The nanobody covered a mostly helical surface of barstar, the barnase inhibitor, from Actinomycetes, where charged and nonpolar side chains lay close together. All structures and binding effects described here were predicted by computation, and none was measured. Residues are numbered sequentially along each chain, not by an antibody scheme.

Target sequence: MPQAEECFALELVERFPPLGKNIDFYYDGPEDFLAHVFFGIEVTREVVAAYVADIGGVSIGGGLDWRGVLGFLNRCLQSGGAAVRTVIGTSFLFQLPTPGHEGYGIVEELDDELARLFESARPNG

Starting nanobody: DVQLVESGGGLVQAGGSLRLSCAASGFTFSEYSMYWGRQAPGKGREWVSFISIKGTYTAYASSVKGRFTISRDNAKNTLYLQMNNLKPEDTALYYCAKGGPDFPGLVDSWGQGTQVTVSS

In the starting design, the first baseline, the binder's CDR2 loop gathered around target Glu14 and reached Cys7, Leu10 and Val13. CDR3 met target Met1, Phe8, Glu11, Gly80 and Val84, while the framework touched Met1, Pro2 and Glu31. Every mutation was made in the binder, and each variant was compared with the baseline, the best design up to that point.

S52T altered a CDR2 serine that lay against target Glu14 and hydrogen-bonded to it. Against the baseline, predicted binding was far better, and the mutation was carried forward. Thr52 kept those contacts and also packed against target Leu10 and Glu11. Its added methyl group probably filled a small gap without displacing the hydroxyl.

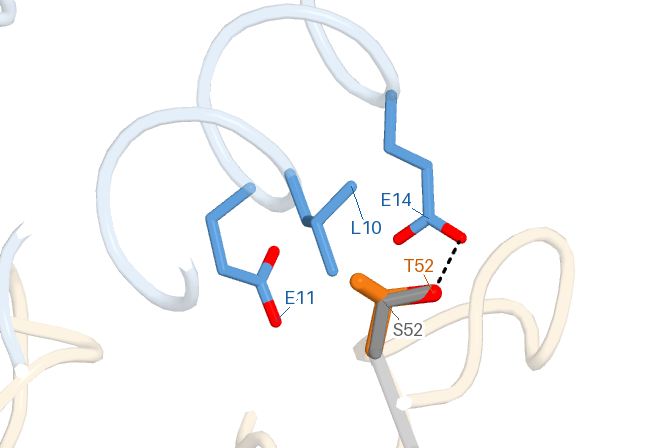
S52T beside target Leu10, Glu11 and Glu14, with the old side chain gray, the new one orange and target residues blue. Throughout, dashed lines are the polar contacts of just the one model drawn; some don't hold up in repeat predictions, and the text doesn't count them.

S33I and I53V were made together. Ser33 in CDR1 grazed target Glu11, while Ile53 in CDR2 rested on Glu11 and formed backbone hydrogen bonds to it and Glu14. The pair amounted to a downgrade in predicted binding and was dropped. Ile33 packed against Glu11 and Val53 kept its predecessor's contacts, but binder Thr52 lost its packing on Glu11 and Glu14. Either mutation may have shifted the loop.

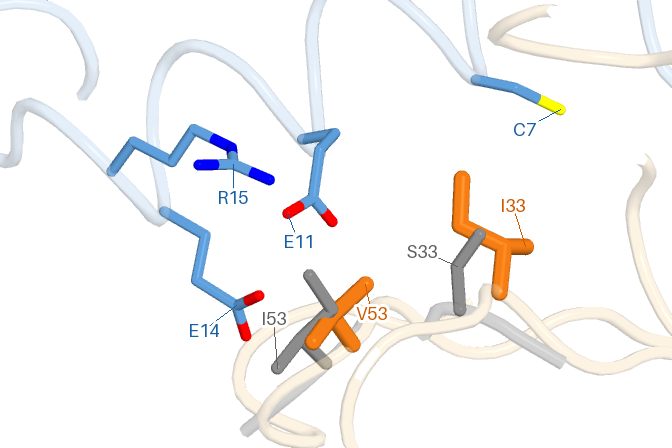
I53V and S33I with target Cys7, Glu11, Glu14 and Arg15.

K54T replaced a CDR2 lysine that engaged target Glu14 through packing and a backbone hydrogen bond. In the model, the variant seemed to bind less strongly than the baseline, which was retained. Thr54 added a side-chain hydrogen bond to Glu14, and contacts appeared elsewhere, but binder Ile53 let go of target Glu11 and binder Gly55 lost its backbone bond to Glu14. Removing a positive charge beside these glutamates may have outweighed the gains.

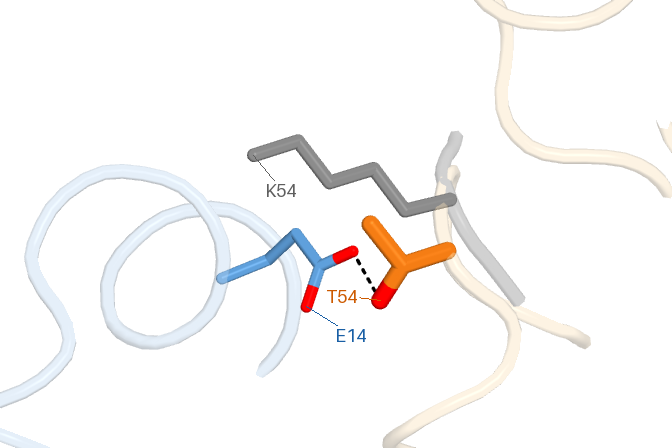
K54T with target Glu14.

Y35F and F50L changed a CDR1 tyrosine that brushed target Cys7 and a CDR2 phenylalanine that covered Cys7, Leu10 and Glu11. Relative to the baseline, computed binding was far worse, and neither was kept. Both new residues contacted target Pro2 and Cys7, but Leu50 fell short of Leu10 and Glu11. Loss of the broad ring was a plausible cause, although removal of the tyrosine hydroxyl could also have mattered.

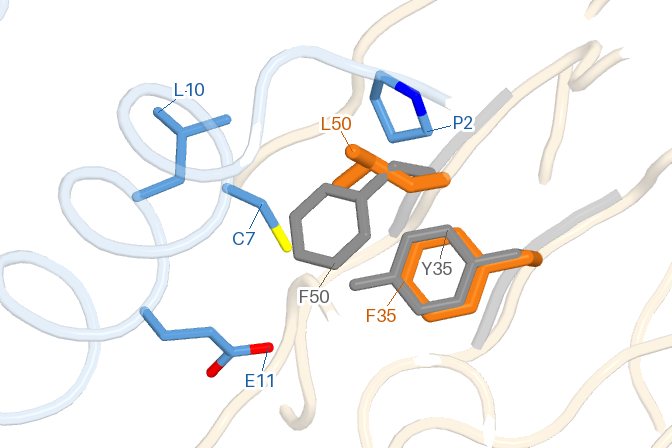
F50L and Y35F with target Pro2, Cys7, Leu10 and Glu11.

K54L again replaced the lysine lying against target Glu14, this time with D108R at a CDR3 position that had no stable target contact. The combination was best regarded as a predicted downgrade and was set aside. Leu54 preserved the packing and backbone bond, and Arg108 found no lasting partner. The contacts did not explain the result, though altered charge at either site might.

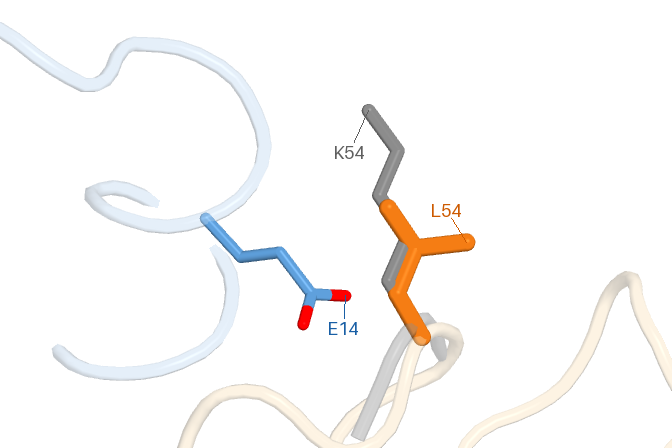
K54L with target Glu14.

S33D was paired with A59R in CDR2. Binder Ser33 had only light contact with target Glu11, as did Ala59 with target Pro2, Glu6 and Leu10. This variant appeared, by prediction, to bind more weakly than the baseline and was discarded. Arg59 formed a salt bridge with target Glu6, packed against Leu10 and hydrogen-bonded to Tyr27. However, Asp33 put a negative charge near Glu11, and binder Phe50 and Thr52 lost packing. Repulsion or disturbed packing may have cost more than the arginine supplied.

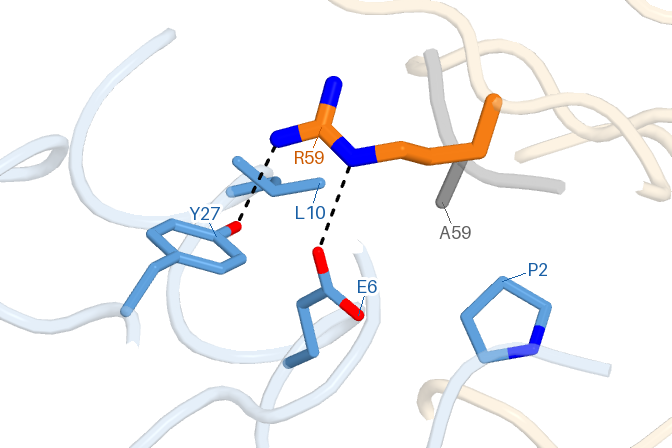
A59R with target Pro2, Glu6, Leu10 and Tyr27.

Y57H exchanged the CDR2 tyrosine that lay across target Leu10, Val13 and Glu14. Compared with the baseline, modelled binding was worse, so tyrosine stayed. His57 touched the same residues, leaving no lost partner to account for the decline. A smaller, more polar ring may have covered the leucine and valine less effectively.

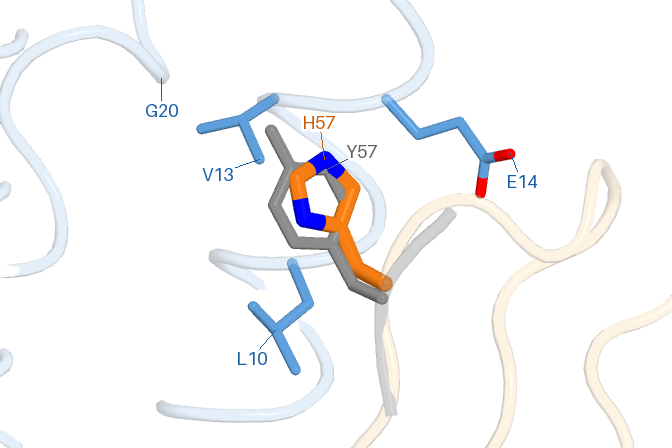
Y57H with target Leu10, Val13, Glu14 and Gly20.

T52Y and I53K altered neighboring CDR2 residues. Thr52 had nestled among target Leu10, Glu11 and Glu14, hydrogen-bonding to the last, and the Ile53 backbone had bonded to both glutamates. The pair represented a large downgrade in predicted binding and was rejected. The variant could not be placed reliably on the target, so its contacts were unknown. Tyrosine may have been too large for the threonine's space, but its effect was not separated from the lysine's.

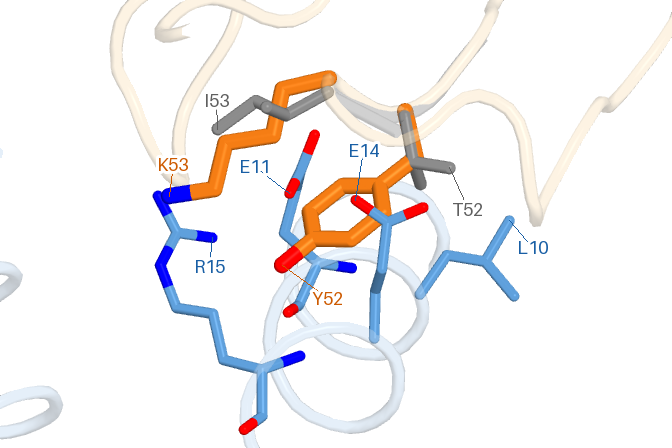
T52Y and I53K laid onto the baseline pose, with target Leu10, Glu11, Glu14 and Arg15.

I51R in CDR2 accompanied D102S in CDR3. Ile51 had scarcely reached target Glu11, whereas Asp102 packed against target Arg75 and formed a salt bridge with it. The computation suggested weaker binding than the baseline, which stood. Arg51 remained marginal, and Ser102 only skimmed target Phe72, Arg75 and Cys76. The lost salt bridge offered the simplest explanation, although Arg51 could have contributed.

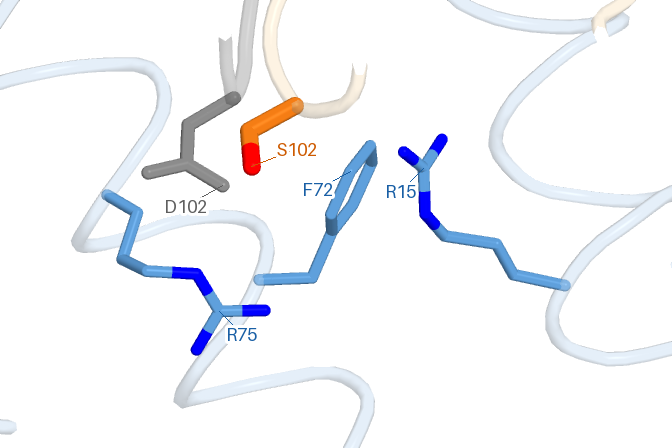
D102S with target Arg15, Phe72 and Arg75.

I51P and T52S changed the same isoleucine at the edge of target Glu11 and the threonine seated among Leu10, Glu11 and Glu14. Set against the baseline, predicted binding was worse, and both were dropped. Pro51 made little contact, and Ser52 held only Glu14. Elsewhere, binder Leu106 gained packing on target Ser79 while binder Thr56 lost packing on Glu14. The decline fitted the earlier evidence for the threonine methyl group, though proline may also have affected the backbone.

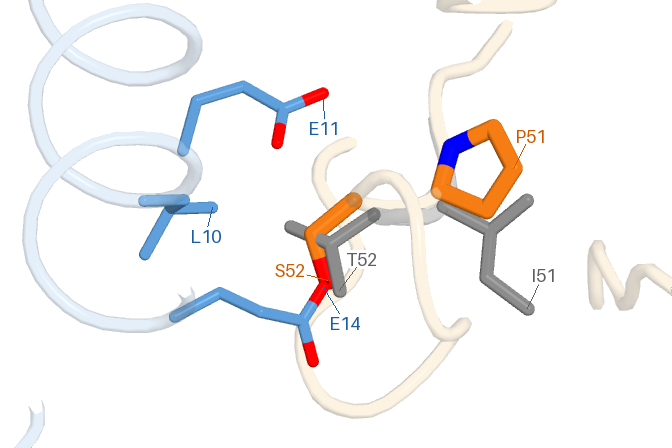
T52S and I51P with target Leu10, Glu11 and Glu14.

I53F replaced the CDR2 isoleucine that leaned on target Glu11 and bonded through its backbone to Glu11 and Glu14. The mutation counted as an upgrade to predicted binding, and this variant became the baseline. Phe53 spread across target Glu11, Glu14 and Arg15, although its backbone bonds were no longer seen. Binder Ala59 and Ala61 gained packing, while Thr52 and Thr56 lost some. The ring probably helped by covering the nonpolar stems of the charged target side chains.

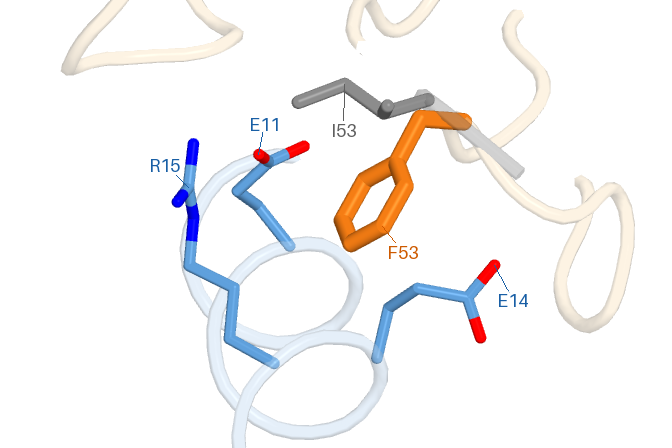
I53F with target Glu11, Glu14 and Arg15.

K54N was made on this new baseline, where Lys54 still packed against target Glu14 and bonded to it through the backbone. The variant seemed to bind less tightly in the model and was not kept. Asn54 made the same contacts, so these gave no explanation. As with threonine and leucine, a neutral side chain may have forfeited longer-range attraction to the acidic patch.

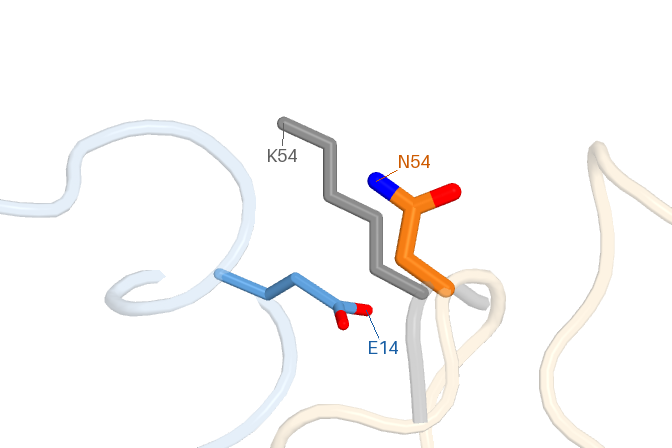
K54N with target Glu14.

F53A removed the CDR2 ring that spanned target Glu11, Glu14 and Arg15. Versus the baseline, expected binding was worse, and phenylalanine remained. Ala53 made only a backbone hydrogen bond to Glu14. Binder Gly55 lost its own bond to that residue, and binder Phe103 came away from target Gly80 and Val84. This supported the inference that side-chain coverage mattered at position 53.

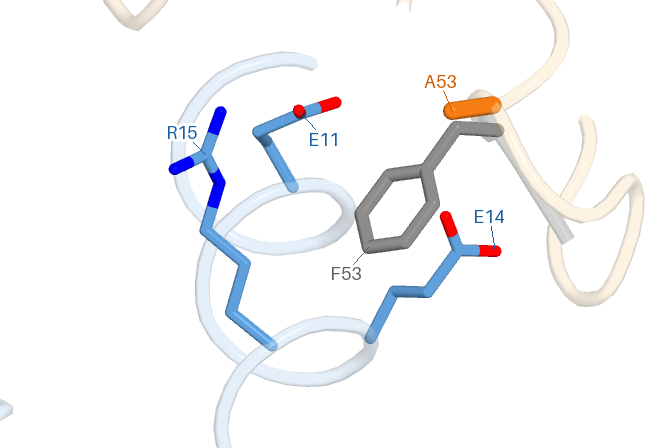
F53A with target Glu11, Glu14 and Arg15.

K54R and F103S changed the CDR2 lysine beside target Glu14 and a CDR3 phenylalanine that rested on target Phe8, Gly80 and Val84. Together they were a predicted upgrade to binding, and both entered the baseline. Arg54 kept the lysine's packing and backbone bond, while Ser103 settled against target Ser79. Binder Phe50 and Thr52 gained packing on target Glu11, and Thr56 on Glu14, whereas binder Phe53, Ala59 and Ala61 gave up some contact. Arginine preserved the positive charge, and the smaller serine may have let the interface reseat, but neither could be credited alone.

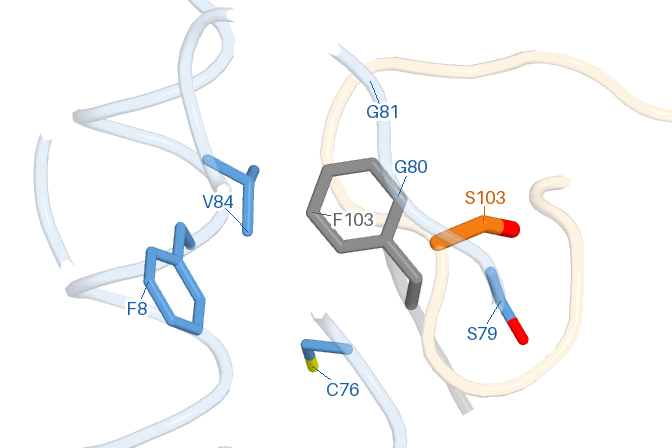
F103S with target Phe8, Cys76, Ser79, Gly80, Gly81 and Val84.

P104G replaced a CDR3 proline lodged among target Cys7, Phe8, Glu11 and Cys76. The prediction pointed to weaker binding than the baseline, so proline was retained. Gly104 made only glancing contacts, and despite some gains elsewhere, binder Thr52, Lys65 and Ser103 lost packing. Proline probably both filled this space and stiffened the loop, which glycine could not do.

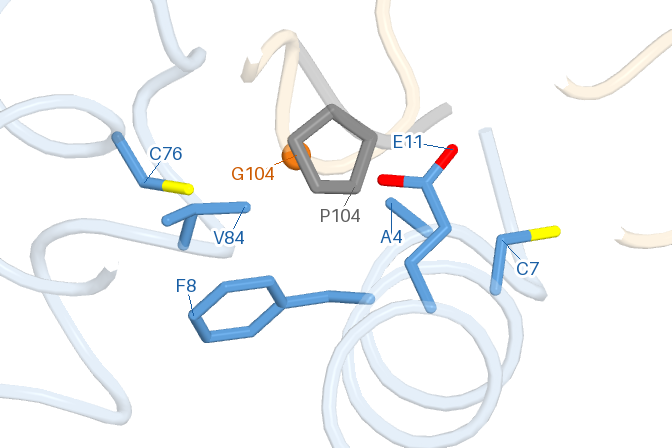
P104G with target Ala4, Cys7, Phe8, Glu11, Cys76 and Val84.

Y57T substituted the CDR2 tyrosine covering target Leu10, Val13 and Glu14. Against the baseline, computed binding was far worse, and the mutation was rejected. Thr57 reached only Leu10, and Trp47 in the binder framework lost its packing on target Pro2. Taken with the histidine variant, this suggested that the site favored a large aromatic surface.

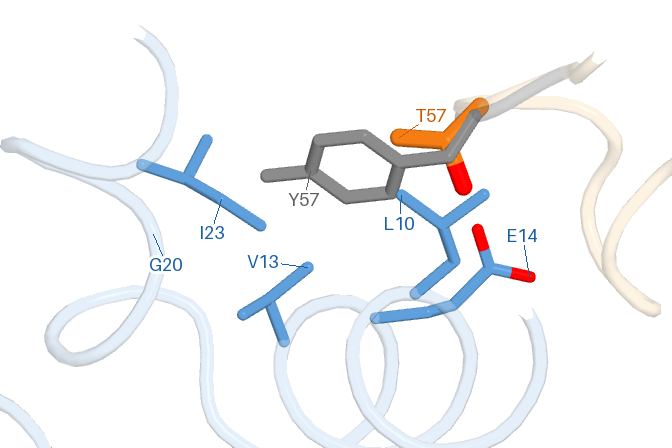
Y57T with target Leu10, Val13, Glu14, Gly20 and Ile23.

S103N altered the CDR3 serine that sat against target Ser79. It registered as a downgrade to predicted binding, leaving the baseline unchanged. Asn103 hardly met Ser79, and binder Thr52, Thr56 and Lys65 lost packing on target Glu11, Glu14 and Pro30, respectively. A larger residue here may have changed how the rest of the nanobody sat.

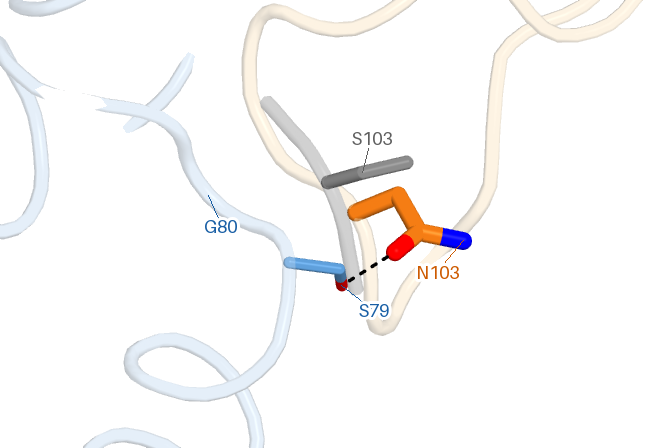
S103N with target Ser79 and Gly80.

T52R replaced the CDR2 threonine that packed among target Leu10, Glu11 and Glu14 and hydrogen-bonded to Glu14. In the model, the variant appeared to bind far less strongly than the baseline and was discarded. No dependable bound arrangement emerged. Although arginine complemented the nearby glutamates in charge, it was probably too bulky for this enclosed position.

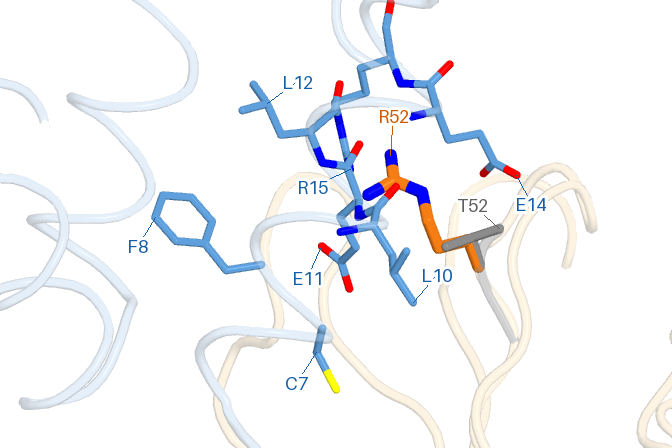
T52R laid onto the baseline pose, with target Cys7, Phe8, Leu10, Glu11, Leu12, Glu14 and Arg15.

The best design overall carried S52T, I53F, K54R and F103S. It was predicted to bind far better than the starting nanobody, and its interface was modelled with confidence.

Final nanobody: DVQLVESGGGLVQAGGSLRLSCAASGFTFSEYSMYWGRQAPGKGREWVSFITFRGTYTAYASSVKGRFTISRDNAKNTLYLQMNNLKPEDTALYYCAKGGPDSPGLVDSWGQGTQVTVSS

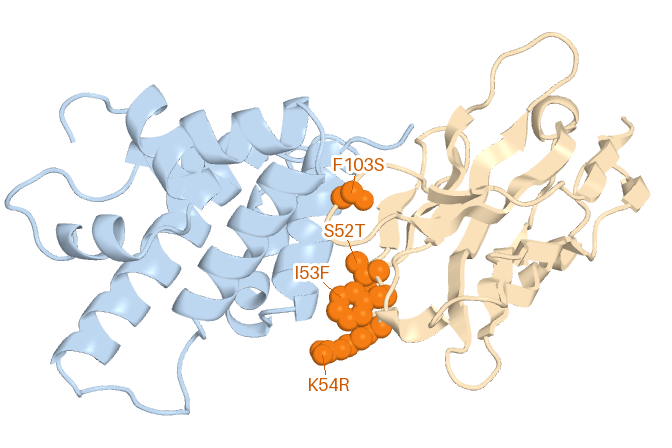
The final complex, with the target pale blue, the binder pale orange and side chains that differ from the start shown as orange spheres.

Overall, the predictions favored a binder whose CDR2 wrapped target Glu14 in hydrogen bonds, from the backbone of residues 53 to 56 and the hydroxyls of Thr52 and Thr56. Within that loop they preferred a small, branched threonine at 52, a broad ring at 53 and a positive charge at 54. Aromatic Phe50 and Tyr57 covered the adjacent nonpolar surface around target Leu10. In CDR3, the favored residues were a small serine at 103, a proline at 104 against target Cys7, Phe8, Glu11 and Cys76, and an aspartate at 102 paired with target Arg15 and Arg75. The evidence for positions 50 and 102 came only from double mutants, and the framework contacts at Trp47, Ser62 and Lys65 went untested.

The predictions argued against bulk at binder position 52, neutral residues at 54, and smaller side chains at 53, 57 or 104. More tentatively, they disfavored an acidic residue facing target Glu11. An added hydrogen bond or salt bridge did not ensure better predicted binding when existing packing or charge complementarity was lost along with it.